# Designing a nanobody against a bacterial nuclear transport factor 2 family protein

An aspartate on a target loop stands out at this site, ringed by the starting nanobody's CDR2. The target, a bacterial nuclear transport factor 2 family protein, also offers tryptophan, methionine and proline side chains, which lie against CDR3.

Target sequence: MNSIRETAEQFFDACETGKGWAVCRQYCRPDATFSAQADALAAVTTVEGYTEWMKGMFTPAPDASYEIRSFAVDEQRGNVIGFAIFRGTHTGPGGPVPPTGKRVEADYVYIMDFEGGKIRHLTKVWNDAFSLKQLGWM

Starting nanobody (VHH): EVKLVESGGGLVQPGGSLRLSCAASGSTFGLFLMGWYRQTPGKQRDLVADITVSGRTNYGDSVKGRFTISRDNTKNTVYLQMNSLKPEDTAVYYCYGFDGFFDLYWGQGTQVTVSS

The two are predicted to dock like this:
Amino acid sequence: MNSIRETAEQFFDACETGKGWAVCRQYCRPDATFSAQADALAAVTTVEGYTEWMKGMFTPAPDASYEIRSFAVDEQRGNVIGFAIFRGTHTGPGGPVPPTGKRVEADYVYIMDFEGGKIRHLTKVWNDAFSLKQLGWM
Amino acid sequence: EVKLVESGGGLVQPGGSLRLSCAASGSTFGLFLMGWYRQTPGKQRDLVADITVSGRTNYGDSVKGRFTISRDNTKNTVYLQMNSLKPEDTAVYYCYGFDGFFDLYWGQGTQVTVSS
């Protein structure tokens, strides 16, 4: 029996290593929702869609990785917060332009809200404009 | 599927103005970034301006202060108001759009000619 912290850690790793919904769904309610204020994610409204979006990032940035900086449970609110740094280099096909060779280092936060031991909602906090400029995509 | 339809190009005197429009259709989730590039013969396309769904703008250095980009999300349409036009603004202007899955879409282009 996994705690919400354990489930959140497993979801975070599966999502951020590009395993997609096929793996990530086990940690989520089937109708789990997603939100972000980043314009690049404006069309993404489900955790399924977001996990597939993250999987897609490994095509232009095949060296992508993440580093956890803080990971905490809010017991009162029933959520788990992870602050991390995403790193990658645009060396692969895909993206809006041919490979730029430029490197991204992106601060971001996941807020994972739980219901019945599963993720019900994921909020991502991310400055998309800064990251896309680093990659040479904006 | 996704189609970008441009209008508003033409011939104008130096110092004059034109307004370009580009309507997007066929995108069920919308284009988070829309804008304009321009191209003169024998050169690569240069960024003119773009705008996000939330209204953040970016301009090429040569057009700052003279061109204004705007967007009507209810019509999926982007506009480029071009003022104080110069002969060096003569180019084919291409509408473009960029979706959240990093697919890039281009219009057919519209000619803008600035000459006396």
């Amino acid at each position: 029996m996994n705690s919400i912290r354990e489930t959140a850690e497993q979801f975070f790793d599966a999502c951020e290593t590009g395993k997609g919904w096929a793996v990530c769904r086990q940690y989520c309610r089937p109708d789990a929702t997603f939100s972000a204020q980043a314009d690049a994610l404006a069309a993404v409204t489900t955790v399924e869609g977001y996990t597939e979006w993250m999987k897609g990032m490994f095509t232009p940035a095949p060296d992508a990785s993440y580093e956890i900086r803080s990971f905490a449970v809010d017991e009162q609110r029933g959520n788990v917060i992870g602050f991390a740094i995403f790193r990658g280099t645009h060396t692969g096909p895909g993206g809006p332009v041919p490979p730029t060779g430029k490197r991204v280092e992106a601060d971001y936060v996941y807020i994972m809200d739980f219901e019945g031991g599963k993720i019900r909602h994921l909020t991502k906090v991310w400055n998309d404009a800064f990251s896309l400029k680093q990659l040479g995509w904006m | 599927e996704v189609k970008l339809v441009e209008s508003g190009g033409g011939l104008v005197q130096p110092g004059g103005s034109l307004r370009l429009s580009c309507a997007a259709s066929g995108s069920t989730f919308g284009l988070f970034l829309m804008g304009w590039y321009r191209q003169t013969p024998g050169k690569q396309r240069d960024l003119v301006a773009d705008i996000t769904v939330s209204g953040r703008t970016n301009y090429g250095d040569s057009v700052k202060g003279r061109f204004t980009i705007s967007r009507d999300n209810t019509k999926n349409t982007v506009y480029l108001q071009m003022n104080s036009l110069k002969p060096e603004d003569t180019a084919v202007y291409y509408c473009y759009g960029f979706d959240g899955f990093f697919d890039l879409y281009w219009g057919q282009g519209t000619q803008v000619t600035v000459s006396s």

Residues are numbered sequentially along each chain, not by an antibody scheme. Every structure here is a prediction, and every binding outcome is inferred from those structures without any measurement. Each mutant is made from the baseline, the best design so far, and compared with it.

## 1. F29->L

Does F29->L leave predicted binding intact? Yes, and it improves it. In CDR1, both the old phenylalanine and the new leucine rest against the target's A43. A smaller side chain may sit more comfortably there, though the contacts alone do not explain the gain. L29 joins the baseline.

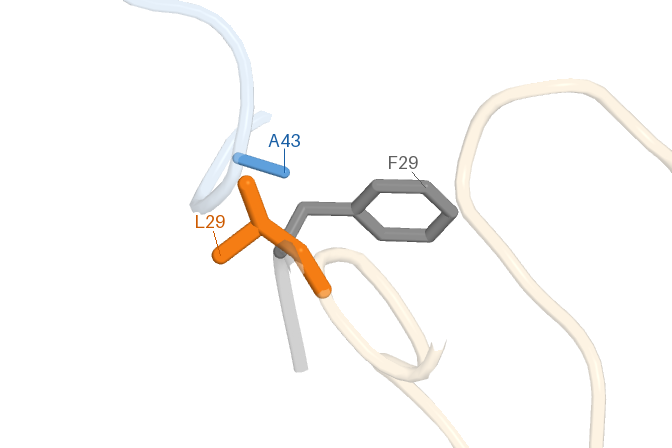
F29->L is shown beside target A43, with the old side chain in gray, the new one in orange and the target in blue. In every panel, a dashed line is a polar contact in that particular model; the text goes by what most predictions agree on, which may be fewer bonds.

## 2. F102->V

Is F102->V predicted to strengthen or weaken binding? It is predicted to weaken it greatly. In CDR3, F102 lies against the target's W53, G56, M57 and W137, whereas the valine mutant cannot be placed reliably. Valine is probably too short to span this hydrophobic surface, and F102 stays.

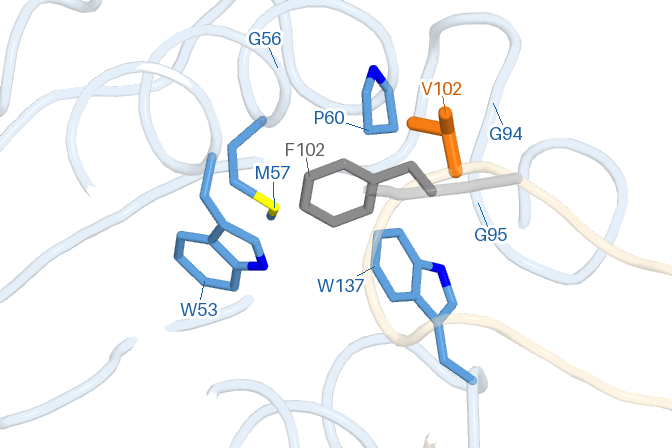
F102->V is shown among target residues including W53, G56, M57 and W137.

## 3. F98->K

What does F98->K do to the modelled strength of the complex? It weakens it severely. F98, also in CDR3, covers the target's G95, P96 and W137; with lysine, the binder's position becomes uncertain. Burying a charge against these nonpolar groups is likely costly, and the substitution is dropped.

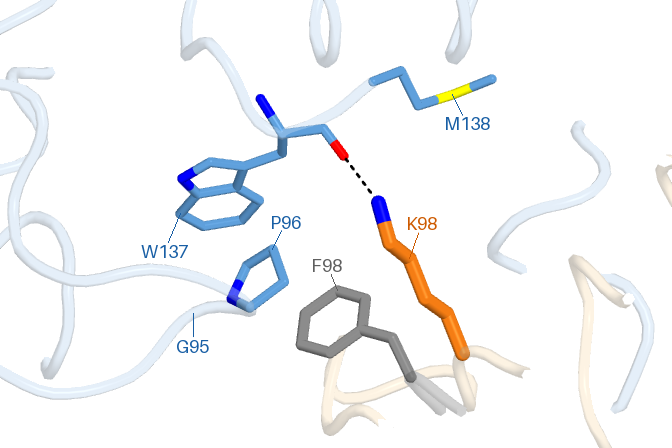
F98->K appears with target G95, P96, W137 and M138.

## 4. F102->L

How does F102->L compare with the baseline? It probably underperforms it. No dependable arrangement emerges to replace the ring's contacts with target W53, G56, M57 and W137. The predicted loss is milder than with valine, which suggests that extra bulk makes up for part of the missing ring. Phenylalanine is kept.

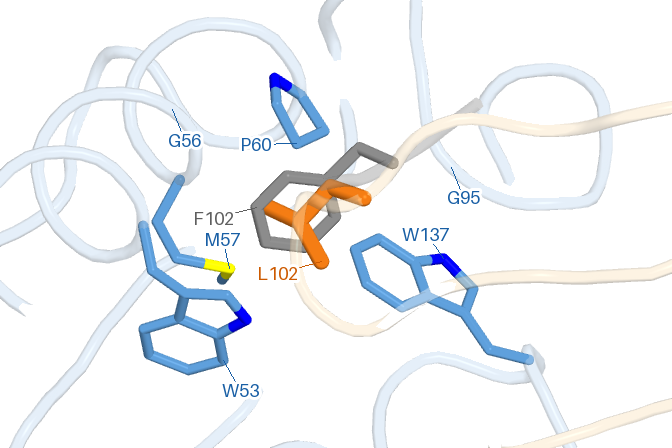
F102->L is drawn near target W53, G56, M57 and W137.

## 5. F98->H

What does F98->H do to the binder's predicted affinity? It lowers it sharply. Where phenylalanine meets target G95, P96 and W137, histidine yields no trustworthy picture of the complex. A ring alone seems insufficient, perhaps because this one is too polar for the patch. The baseline is unchanged.

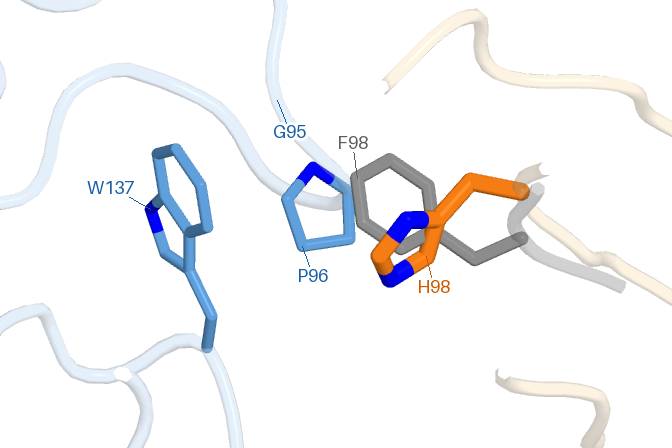
F98->H is shown with target G95, P96 and W137.

## 6. N58->E/F101->K

Does N58->E/F101->K represent an improvement in predicted binding? Yes, a large one. In CDR2, N58 only grazes the target's M138, while E58 forms a salt bridge with the target's K133. In CDR3, F101 leans on target W53, while K101 has no lasting partner. The new charge pair is a plausible cause, but this mutant alone cannot divide the credit. Both substitutions enter the baseline.

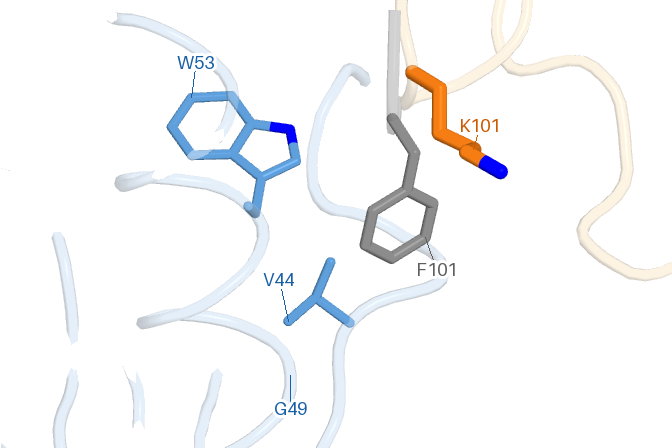
The F101->K substitution appears with target V44, G49 and W53.

## 7. E58->N

Does E58->N leave predicted binding intact? No, it impairs it badly. The salt bridge to target K133 disappears, and the neutral asparagine finds no stable contact. Because the binder keeps K101, this reversal isolates position 58 and shows that the glutamate matters in its own right, most likely through its charge. E58 is retained.

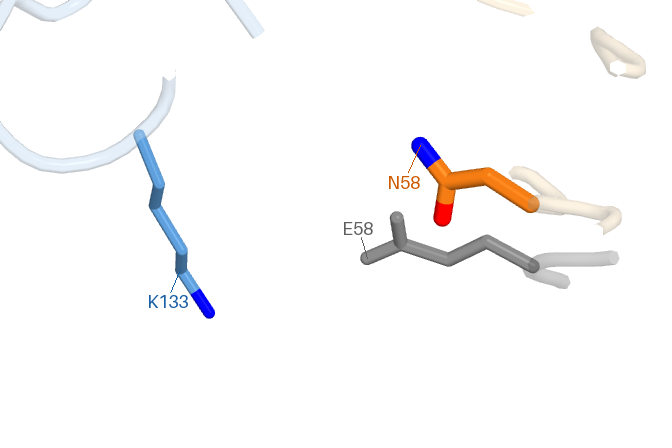
E58->N is drawn beside target K133.

## 8. S54->T

Is S54->T predicted to strengthen or weaken binding? The prediction is much weaker binding. In CDR2, S54 hydrogen-bonds to the target's D39 through both backbone and side chain. Threonine keeps a hydrogen bond and presses against D39, but the backbone bond is lost. Its extra methyl group may crowd a closely fitted loop, so even a conservative substitution can be expensive. Serine stays.

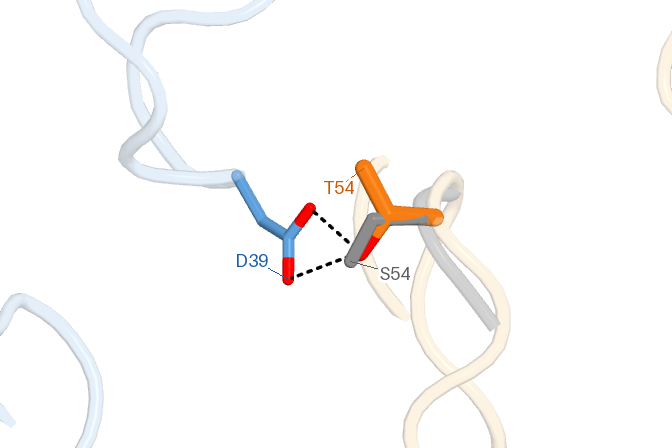
S54->T is shown next to target D39.

## 9. F32->W/T52->I

What does F32->W/T52->I do to the computed strength of the complex? It weakens it greatly. In the baseline, CDR1's F32 contacts target D39, A40 and L132, and CDR2's T52 hydrogen-bonds to D39. The mutant has no well-defined placement. Tryptophan may be too bulky, and isoleucine lacks threonine's hydroxyl, but either or both could be responsible. Neither is kept.

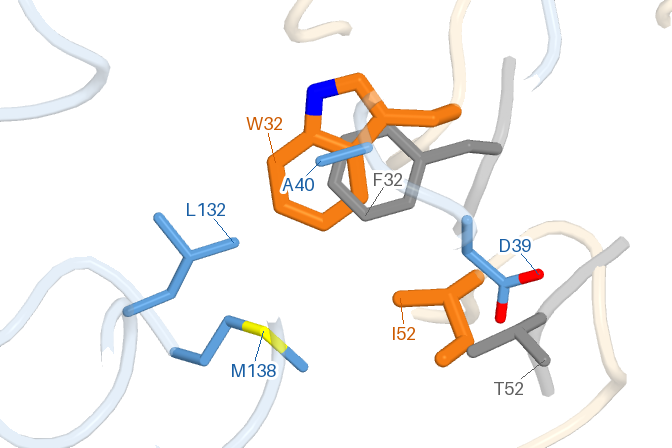
F32->W/T52->I appears with target D39, A40, L132 and M138.

## 10. L29->V

How does L29->V fare against the baseline? It probably matches it. By now L29 only brushes the target's A43, and valine does the same. This position at the rim seems indifferent to the choice between these aliphatic side chains, and the baseline keeps leucine.

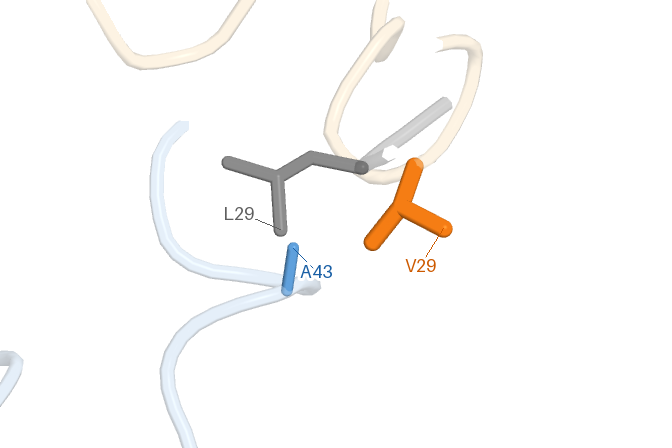
L29->V is drawn near target A43.

## 11. E58->K/F98->Y

What does E58->K/F98->Y do to expected affinity? It lowers it steeply. The baseline pairs E58 with target K133 and sets F98 against target P96, W137 and M138; the mutant's geometry is unresolved. Lysine could repel K133, and tyrosine brings a hydroxyl to a nonpolar patch. Since losing E58 is already costly, tyrosine's own effect remains unknown. Both are discarded.

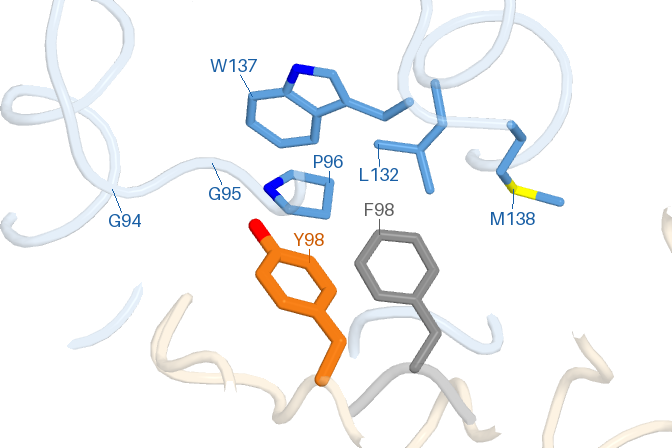
The F98->Y substitution is shown among target residues including P96, W137 and M138.

## 12. F98->L

Is F98->L an improvement in predicted binding? Yes, it is. Leucine keeps the contact with target P96 while giving up those with W137 and M138, so the contacts do not readily explain the gain. Taken with the lysine and histidine mutants, it suggests that this position needs a nonpolar side chain but can do without a ring. L98 joins the baseline.

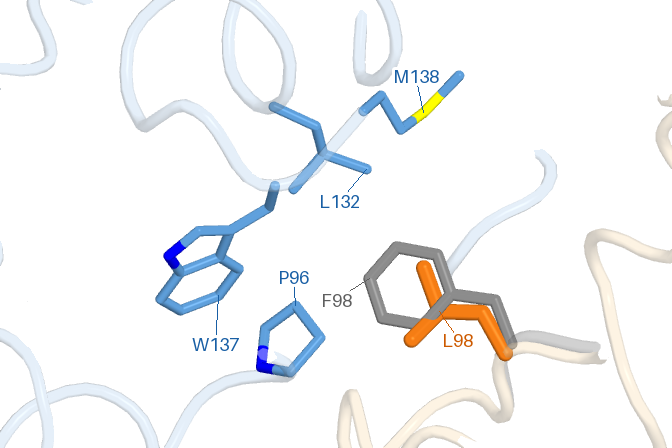
F98->L appears with target P96, L132, W137 and M138.

## 13. F102->V

Does F102->V leave predicted binding intact on this newer baseline? No, it impairs it severely. F102 now nestles among the target's A40, W53, M57, G95, L132 and W137, while valine reaches only P96 and W137. As in mutant 2, a small side chain seems unable to fill the space, and F102 remains.

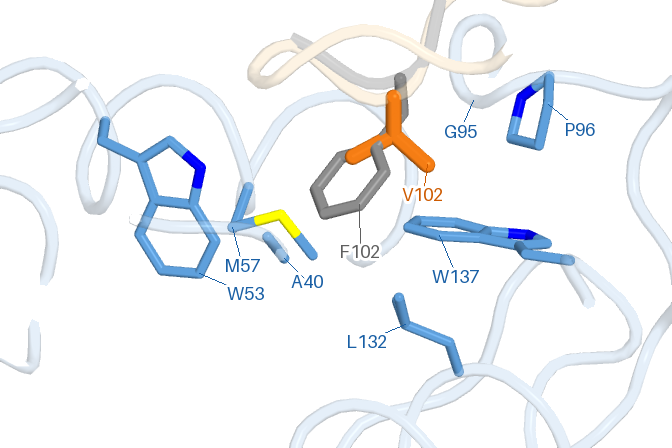
F102->V is drawn with target A40, W53, M57, G95, P96, L132 and W137.

## 14. T52->N/F102->M

Is T52->N/F102->M expected to strengthen or weaken binding? It is expected to weaken it by a wide margin. The substitutions alter both the threonine bonded to target D39 and the ring seated among target W53, M57 and W137, and no convincing complex results. Asparagine may bond at a poorer angle, and flexible methionine may fit less snugly, but their effects cannot be separated. Neither carries forward.

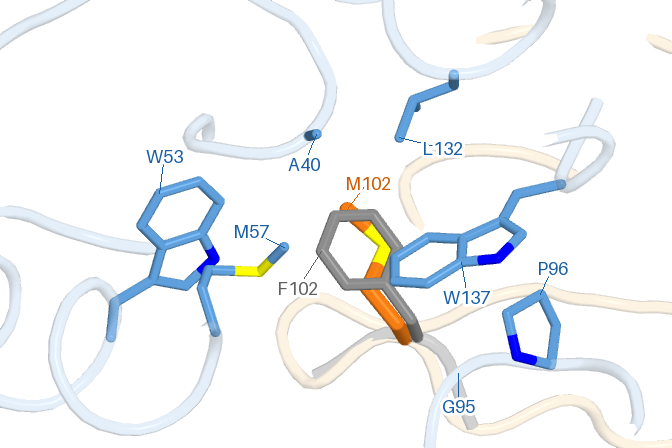
F102->M is shown with the mutant laid onto the earlier design's pose, near target W53, M57, L132 and W137.

## 15. L29->I/G100->F

What does L29->I/G100->F do to the modelled strength of the complex? It weakens it drastically. In the baseline, L29 skims target A43, and CDR3's G100 makes a backbone hydrogen bond to target W53. The mutant's placement is uncertain. Because position 29 tolerates valine, suspicion falls on replacing a flexible glycine with a large ring, though that substitution is not tested alone. The baseline stands.

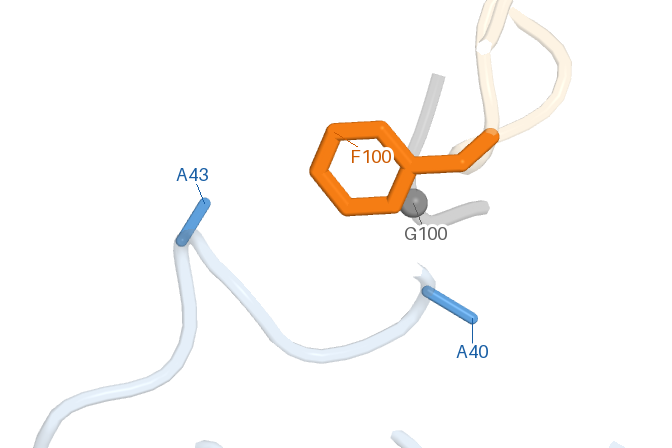
The G100->F substitution appears with target A40 and A43.

## 16. T52->D

How does T52->D compare with the baseline? It probably falls far short of it. Threonine hydrogen-bonds to the target's D39; aspartate still touches that residue but loses the bond and brings a negative charge close to another. Repulsion is the likely reason, and T52 stays.

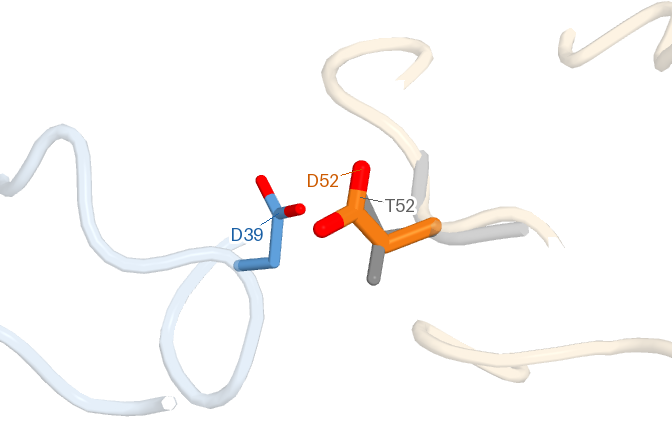
T52->D is shown beside target D39.

## What this target wants from a binder

The best design overall carries F29->L/N58->E/F98->L/F101->K. It is predicted to bind far better than the starting nanobody, and its interface is modelled with confidence.

Final sequence: EVKLVESGGGLVQPGGSLRLSCAASGSTLGLFLMGWYRQTPGKQRDLVADITVSGRTEYGDSVKGRFTISRDNTKNTVYLQMNSLKPEDTAVYYCYGLDGKFDLYWGQGTQVTVSS

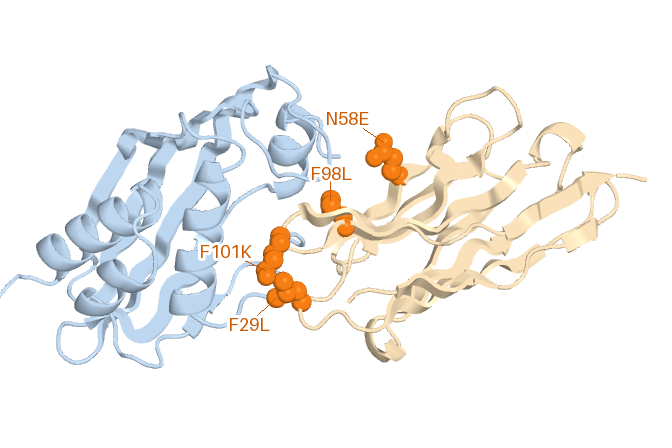
The whole final complex shows the target in pale blue, the binder in pale orange and the side chains that differ from the start as orange spheres.

Around the target's D39, the predictions favor small hydrogen-bond donors: threonine at binder position 52 and serine at 54, accompanied by a salt bridge from R56 and packing from F32 and V53. They disfavor a negative charge at 52 and even an added methyl group at 54. Opposite the target's K133, they favor glutamate at binder position 58.

On the hydrophobic part of the site, they favor phenylalanine at binder position 102, against target W53, M57 and W137, over smaller aliphatic residues. The target's P96 is met by binder L104 and by position 98, where leucine does best of the residues tried and lysine and histidine do poorly. Binder G100, with its backbone bond to target W53, seems worth keeping, though that evidence comes from a double mutant. At the edges, the predictions accept leucine or valine at binder position 29 and do not require an aromatic ring at 101.